# Nanobody substitutions against a DUF1640 domain-containing protein from Streptosporangium

Target sequence: MPDVATKSTGQRVTDLESWAFRTGSDLADIKETLGELPATVREEVMVYTSPMFEEIMNRMATKEDLSALTARVDGLETRVGSLEVKVDRLETKVDDLAARMTSMEGRMGSMENRMGSMEGKIDLILAKLG

Starting nanobody, numbered sequentially along the chain: QVQLVESGGSLVQPGGSLRLSCAASGRTSSILAMGWFRQAPGKEREFVAAIWWETGITNYADSAKGRFTLSRDNTKNTVYLQMNSLKPDDTAVYYCAALAIVERGGRSELALYWGQGTQVTVSS

Structure prediction before any mutation:
């Protein structure tokens, strides 16, 4: 397995979601069972398990933070994709403009040649008049 | 669905005291535990304290032990965080959190609900 060393953010969220489901089911069962016990026994069990709440609450907070991060990354990926499309369109327009500029430069060169020829003819005419 | 409303955050002097409250409404019968997290500028949000709703048993982060006391009012679905001997390091936005079991299609799932936060500032 080449990718065992580091989990992606998406995989971490999936693992936490699975954990939250199993833990929620287990806590529901425990709550029902505790409700059937004498209060003193229930209290002793809960004292023993109270550090679990810190861990559970921390892992739920992490799950939510990572889920929010994943949603933001997905949104950014969509925005990057849209920008890539816009860049491609701009590249096409720049290519078109470059082609049109080359054509205009050719036409300007022809016009400059025609003007030079005309100036020569005019110069010849003026030389005859005078 | 559970809604949480915090109150009580303010500016206090070092060594001072402050009491935060958080009231839960909505599907409050699904609540397993309520507690507090805090987030100081430039730091990650951290656990402060939580109380198991059925029994009132509390658990505190090391930074809170001995100075903070979490209590509840069963009849109002409200928890209180009494903060004593406050230090500048306690400056943060304090968030109330509720851990609940939510039923979806006959299955039980964990959910964590948050308040909007209340600012506590410890400064001279």
């Amino acid at each position: 397995m080449p990718d065992v060393a580091t989990k992606s953010t998406g995989q971490r969220v999936t693992d936490l979601e699975s954990w939250a489901f199993r833990t929620g089911s287990d806590l529901a069962d425990i709550k029902e069972t505790l409700g059937e016990l004498p209060a003193t026994v229930r209290e002793e069990v809960m004292v023993y398990t109270s550090p679990m709440f810190e861990e559970i609450m921390n892992r739920m907070a992490t799950k939510e933070d990572l889920s929010a991060l994943t949603a933001r990354v997905d949104g950014l990926e969509t925005r990057v994709g849209s920008l890539e499309v816009k860049v491609d369109r701009l590249e096409t327009k720049v290519d078109d403009l470059a082609a049109r500029m080359t054509s205009m430069e050719g036409r300007m060169g022809s016009m400059e040649n025609r003007m030079g020829s005309m100036e020569g003819k005019i110069d010849l005419i003026l030389a005859k008049l005078g | 669905q559970v809604q949480l409303v915090e109150s009580g955050g303010s500016l206090v002097q070092p060594g001072g005291s402050l009491r935060l409250s958080c009231a839960a409404s909505g599907r409050t019968s699904s609540i397993l535990a309520m507690g507090w997290f805090r987030q100081a500028p430039g730091k990650e949000r951290e656990f402060v304290a939580a109380i198991w709703w059925e029994t009132g048993i509390t658990n505190y982060a090391d930074s809170a032990k001995g100075r903070f006391t979490l209590s509840r009012d069963n009849t109002k679905n409200t928890v209180y965080l009494q903060m004593n001997s406050l230090k500048p390091d306690d400056t943060a936005v304090y968030y109330c959190a509720a851990l609940a079991i939510v039923e979806r299609g006959g299955r039980s799932e964990l959910a964590l609900y948050w308040g909007q936060g209340t600012q506590v500032t410890v400064s001279s």

Nothing here was measured in a laboratory: structures and binding effects alike are computed predictions.

## 1. What does A97Q/L112F do in CDR3?

The pair is computed to be strongly unfavorable. In the starting design, binder A97 just grazes target M57, while L112 rests against target M60 and A61. Both replacements are larger and may crowd this helix surface, but the model cannot place the variant reliably, so its contacts are unknown.

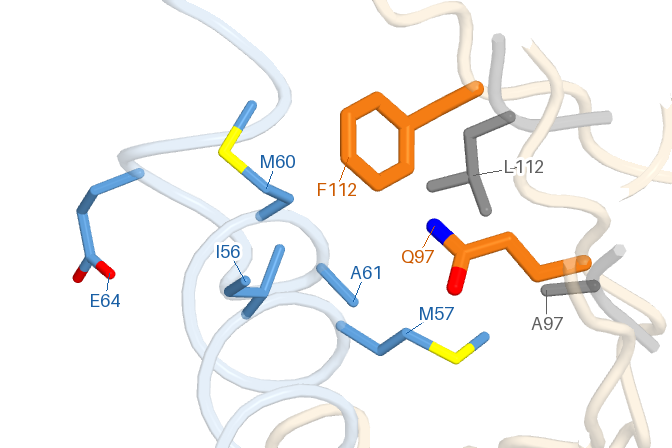
L112F and A97Q near target M57, M60 and A61, with old side chains gray, new ones orange and target residues blue. Here and below, any dashes link polar atoms that lie close in one sampled model; the text goes by what most predictions agree on, which may be fewer bonds.

## 2. How does A50L/L99I fare?

It underperforms the starting design in silico. In CDR2, alanine 50 only brushes target M57, whereas leucine reaches F53, E54 and M57. In CDR3, isoleucine 99 keeps target I56 and M57 but loses F53, and binder T55 also leaves target M46. The added bulk apparently does not repay the lost packing.

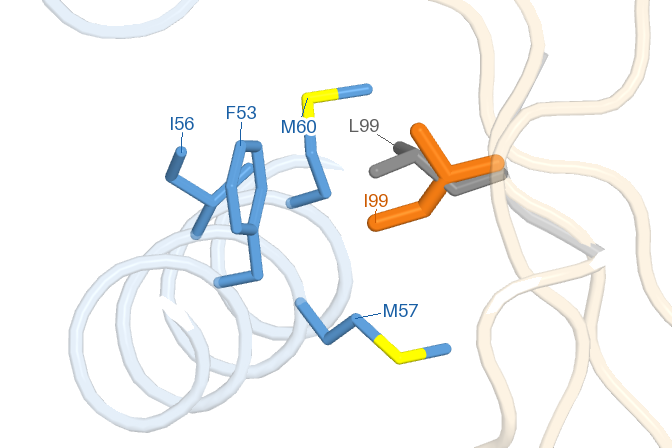
L99I beside target F53, I56, M57 and M60.

## 3. What happens with W52Y/L110T/A111K?

The design is less likely to bind, by the model. Originally, W52 in CDR2 lies against target M46 and F53. In CDR3, L110 meets target A20, T23, G24 and M60, and A111 skims M60. No dependable pose emerges, though smaller, more polar side chains at 52 and 110 could suit these largely nonpolar patches poorly.

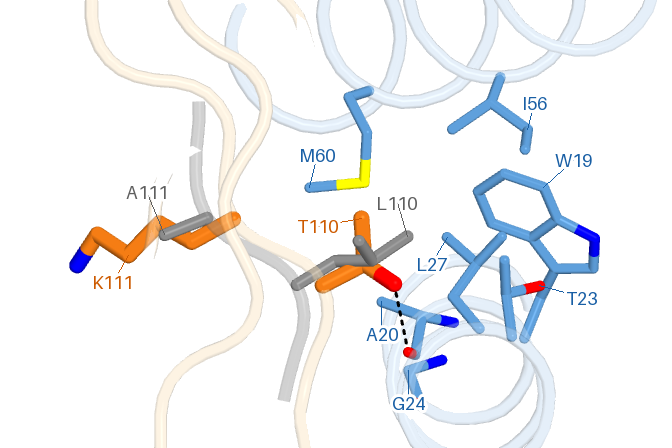
L110T and A111K near target A20, T23, G24 and M60.

## 4. What about W52Q/I57R/R107F?

These substitutions are predicted to impair binding severely. Besides removing the tryptophan, they replace I57 in CDR2, which contacts target E43, M46 and V47, and R107 in CDR3, which lies against target F21. Phenylalanine beside F21 looks reasonable, but two polar replacements around M46 may cost far more. The variant's placement is too uncertain to tell.

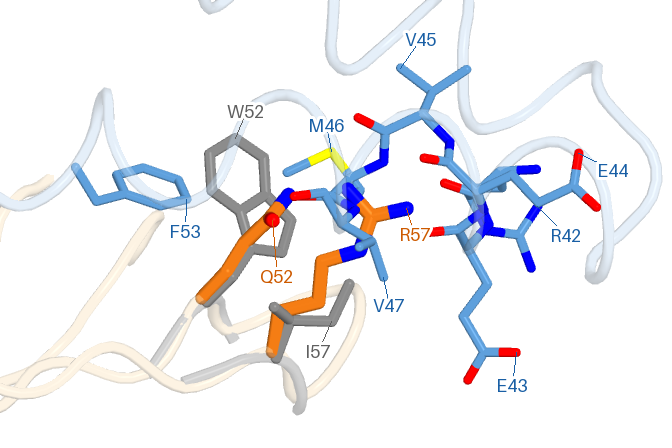
I57R and W52Q near target E43, M46, V47 and F53, with the variant laid onto the earlier design's pose.

## 5. How does the model respond to L110S/L112R?

The pair is predicted to be harmful. Both CDR3 leucines cover target M60, and neither a small hydroxyl group nor a charged arginine offers the same nonpolar surface. That is a plausible cause, although there is no trustworthy pose to inspect.

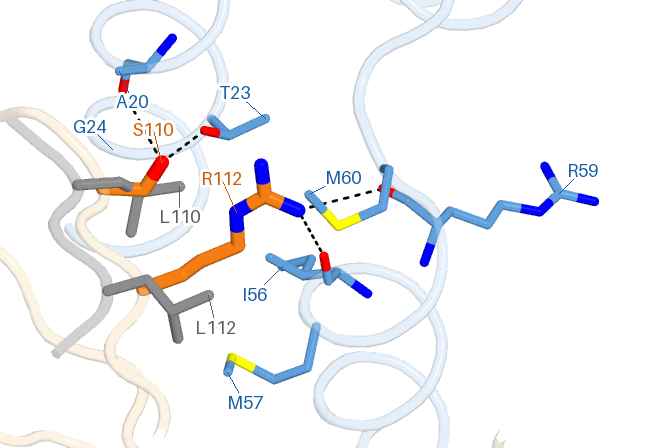
L110S and L112R near target G24, M57 and M60.

## 6. Where does T55D/S108T/L110V lead?

It leads to a design that underperforms in silico. T55 in CDR2 originally touches target M46, and S108 in CDR3 passes lightly over target F21, G24, S25 and A28. Aspartate brings charge toward the methionine, while valine may be too short to span L110's site. Without a settled pose, neither explanation can be checked.

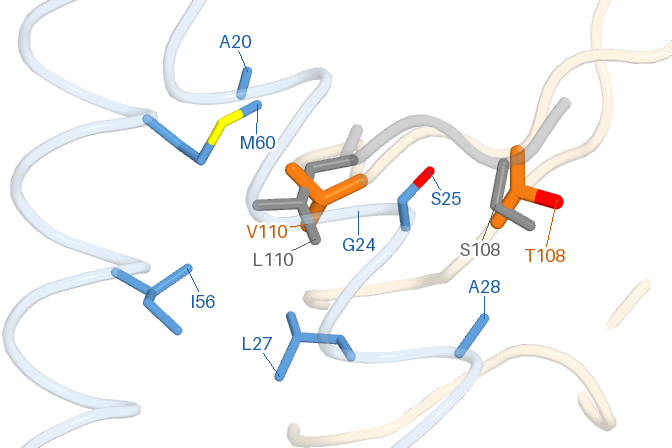
L110V and S108T near target A20, G24, A28 and M60.

## 7. What does L32E/I101L/A111Y do?

The combination is predicted to improve binding, and it becomes the best design so far. In CDR1, leucine 32 rested on target L27; glutamate instead forms a salt bridge with target K31. In CDR3, leucine 101 keeps isoleucine's contacts with target L27 and A28 and adds G24. Tyrosine 111, like alanine, hardly meets target M60, and binder L110 loses target A20. The charge pair and broader packing are plausible gains, but no substitution can claim the credit alone.

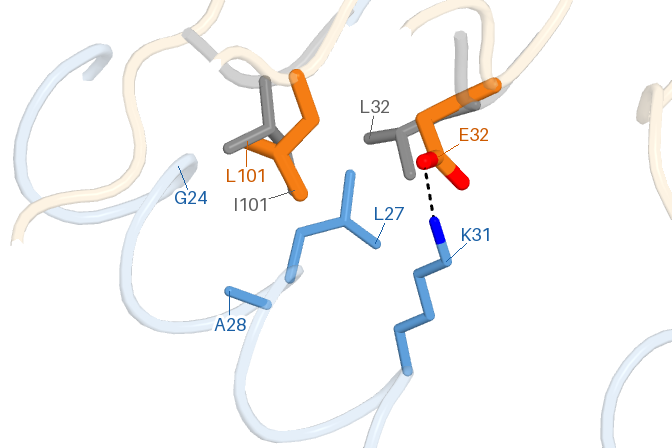
I101L and L32E beside target G24, L27, A28 and K31.

## 8. What follows from W52I/I57R/A97L?

The model finds this design much less likely to bind than design 7. Binder W52 had covered target M46 and F53, I57 had met M46 and V47, and A97 had sat at the edge of M57. No reliable pose results. As in design 4, losing the tryptophan and introducing R57 come together, so their effects cannot be separated.

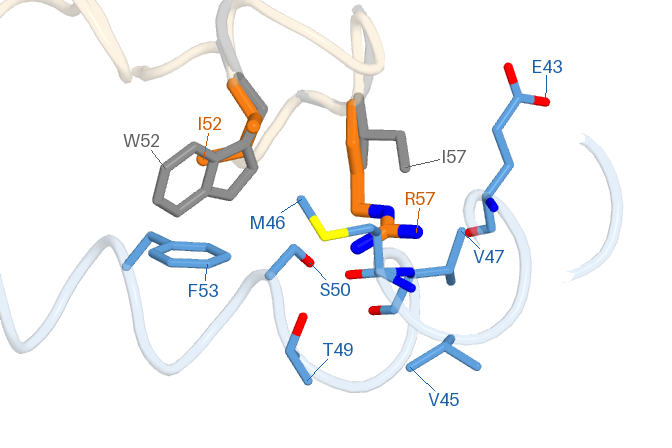
W52I and I57R near target M46, V47 and F53, with the variant laid onto the earlier design's pose.

## 9. How does A33K/L110Q compare?

It is computed to be highly unfavorable. A33 in CDR1 only skirts target M57, so lysine would bring a long, charged chain toward a nonpolar spot. Glutamine puts an amide where binder L110 met target T23, G24 and M60. Either could be costly, but the new arrangement is unresolved.

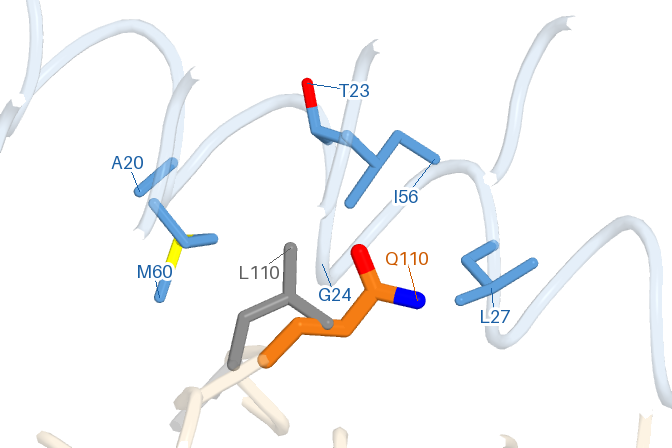
L110Q near target T23, G24 and M60, with the variant laid onto the earlier design's pose.

## 10. What is the effect of N59R/R107H/L110Y?

Predicted binding is greatly impaired. N59 in CDR2 had touched target S50 and hydrogen-bonded to E54, while binder R107 lay against target F21. Arginine might seem a natural partner for E54, yet the model finds no convincing placement. Tyrosine may also be too bulky for leucine 110's site, though this design cannot isolate that.

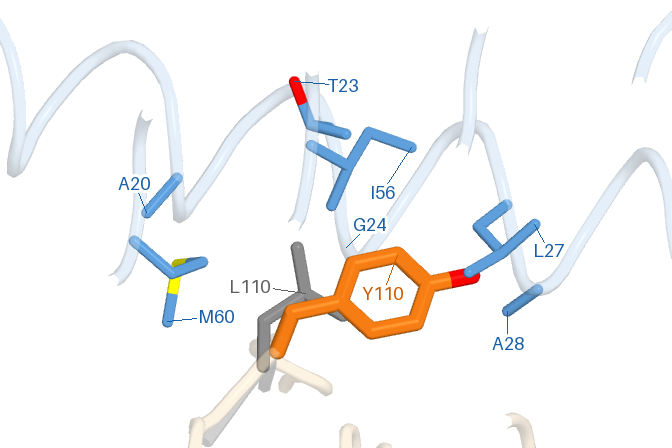
L110Y near target T23, G24 and M60, with the variant laid onto the earlier design's pose.

## 11. What does A33L/L101M change?

The pair is predicted to be harmless, with no clear gain, so design 7 stays. Leucine 33 reaches target F53 and M57, where alanine made only slight contact with M57. Methionine 101 keeps target G24 and A28 but loses L27. Elsewhere, binder F47 gains target M57, and binder L99 trades target I56 for M60. These gains and losses may roughly cancel.

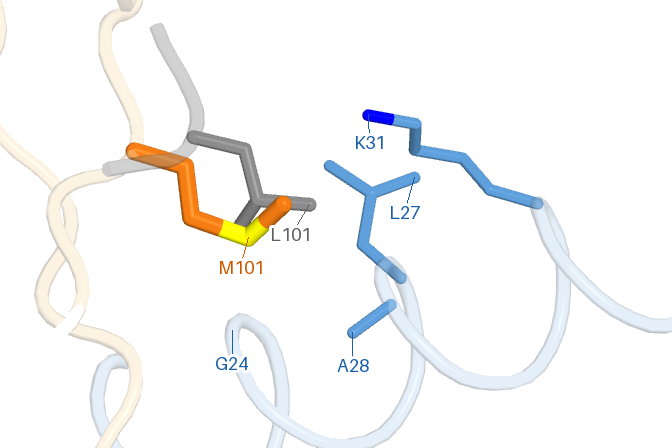
L101M beside target G24, L27, A28 and K31.

## 12. How does T55R/L101I turn out?

It underperforms the best design so far in silico. Arginine 55 retains threonine's contact with target M46 and forms a salt bridge with E43, but also approaches the like-charged target R42. Restoring isoleucine at 101 keeps target L27 while giving up G24 and A28. Repulsion and reduced packing may outweigh the new charge pair.

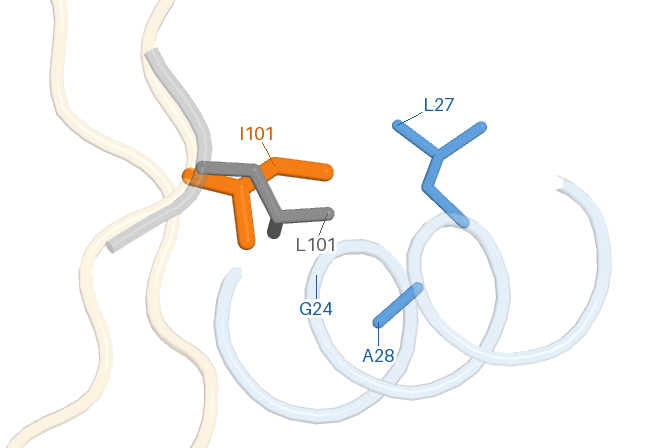
L101I beside target G24, L27 and A28.

## 13. What comes of G35I/L110E/L112F?

The set is predicted to be very harmful. G35 in CDR1 lies just within reach of target M57, and isoleucine there demands much more room. Around target M60, one binder leucine becomes charged and the other becomes a large ring. Crowding and a buried charge are both possible, but the pose is too doubtful to show either.

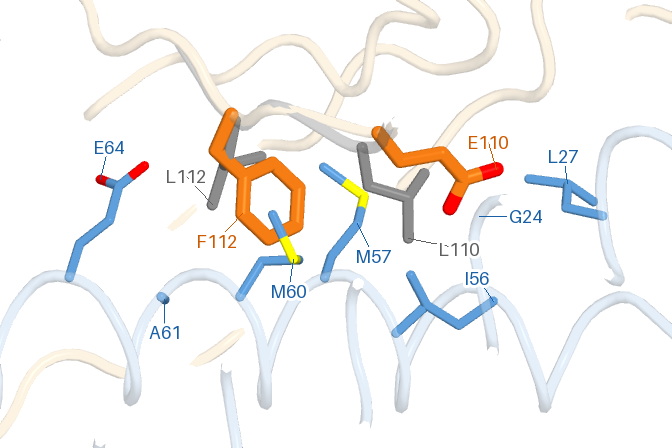
L110E and L112F near target G24, M60 and A61, with the variant laid onto the earlier design's pose.

## 14. What does T55F/T58P do in CDR2?

The pair is computed to be favorable and is carried forward as the best design so far. Phenylalanine 55 meets target M46, as threonine did, and proline 58 stays only marginally in touch with target S50. Other binder residues adjust: E32 gains target L27, W52 gains M52 and N59 gains P51, while F37 loses A61 and N59 loses its hydrogen bond to E54. An aromatic ring may suit methionine better, and proline may stiffen the loop, but these contributions are not separated.

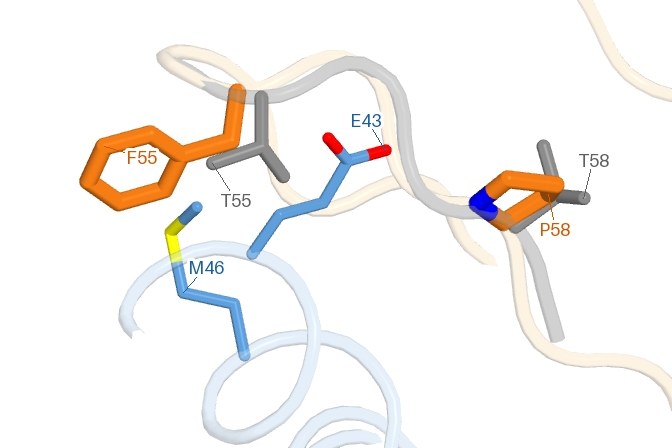
T55F and T58P with target E43 and M46.

## 15. What happens with F55Y/L112Y?

This design falls far behind design 14 in silico. Tyrosine 55 adds target L34 to M46. Tyrosine 112 keeps leucine's contacts with target M57, M60 and A61, reaches E64 and hydrogen-bonds to the M57 backbone. Binder W52 gains target T49, but S108 loses target G24 and W114 loses its hydrogen bond to E64. The larger ring at 112 may disturb its neighbors, though the contacts hardly explain so large a drop.

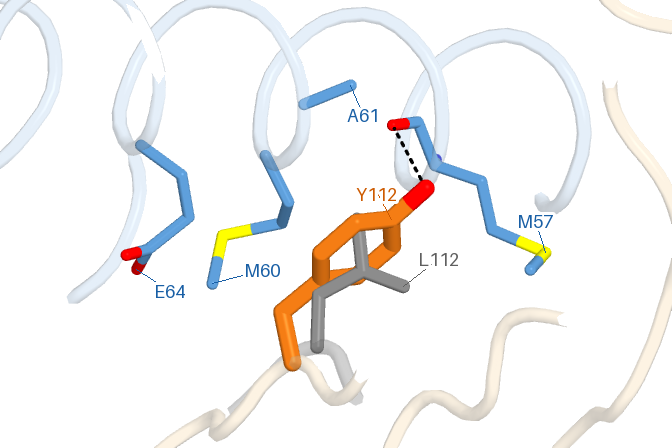
L112Y beside target M57, M60, A61 and E64.

## 16. How does F55L/S108T/L112V fare?

By the model, it is much less likely to bind. Leucine 55 adds target R42 to M46, and threonine 108 adds target A28 to G24, but the shorter valine 112 no longer reaches target A61. Binder E32 also loses target L27, and W52 loses L34 and S50. Packing seems to loosen at several separate places.

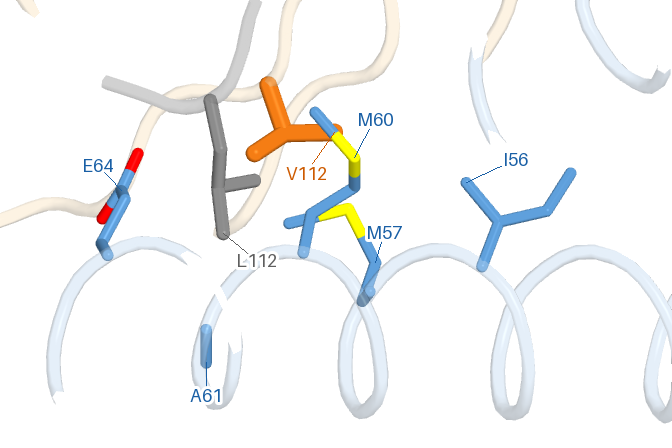
L112V beside target M57, M60 and A61.

## 17. What does F55W/L99M/L101F do?

It is predicted to impair binding, so design 14 stays. Tryptophan 55 extends beyond target M46 to L34, G35 and R42. However, methionine 99 loses target F53, and phenylalanine 101 loses L27 and A28, keeping only G24. Binder F37, F47 and A50 gain target A61, M57 and F53 respectively, while E32 and W52 suffer the same losses as in design 16. The CDR3 leucines may simply fit their sites better.

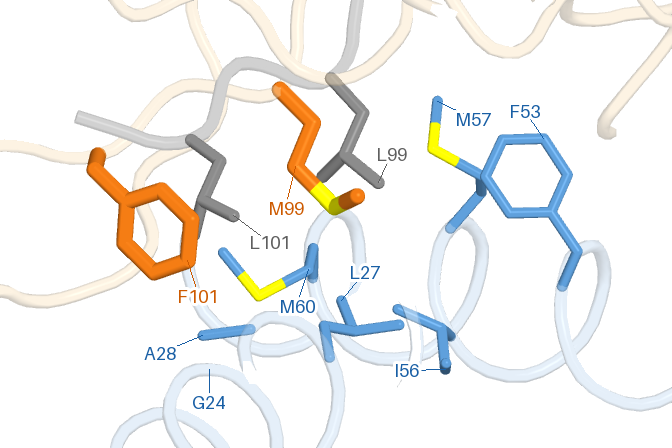
L99M and L101F near target G24, L27, A28, F53, I56 and M57.

## What does this target want from a binder?

The overall best is design 14, carrying L32E/T55F/T58P/I101L/A111Y. It is predicted to bind far better than the starting nanobody, with moderate confidence in the modelled interface.

Final sequence: QVQLVESGGSLVQPGGSLRLSCAASGRTSSIEAMGWFRQAPGKEREFVAAIWWEFGIPNYADSAKGRFTLSRDNTKNTVYLQMNSLKPDDTAVYYCAALALVERGGRSELYLYWGQGTQVTVSS

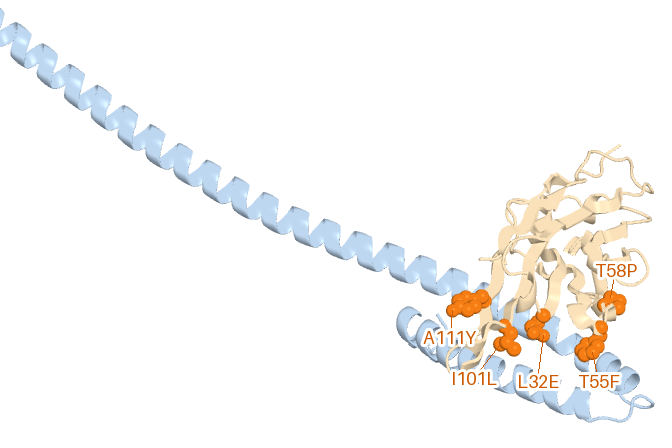
The final complex, with the target pale blue, the binder pale orange and side chains that differ from the start as orange spheres.

The predictions favor nonpolar side chains fitted closely to the target's helices. In CDR3, that means leucine at 99 against target F53, I56 and M57, at 101 against G24, L27 and A28, at 110 against T23, G24 and M60, and at 112 against M57, M60 and A61. In CDR2, W52, F55 and I57 surround target M46, with the tryptophan also reaching F53.

Polar partners complete the modelled interface. Binder E32 pairs with target K31, framework R45 pairs with D65, and framework W114 hydrogen-bonds to E64. Framework F37 and F47 add packing around target M57 and E54. These framework positions were never varied.

The predictions argue against replacing W52, L110 or L112, since every design that did so fared worse. They also discourage extra bulk at 35 or 97 and charge at 33, 55 or 57. Because substitutions always came in groups, these are patterns rather than isolated effects, and a new salt bridge or hydrogen bond is no guarantee of better predicted binding.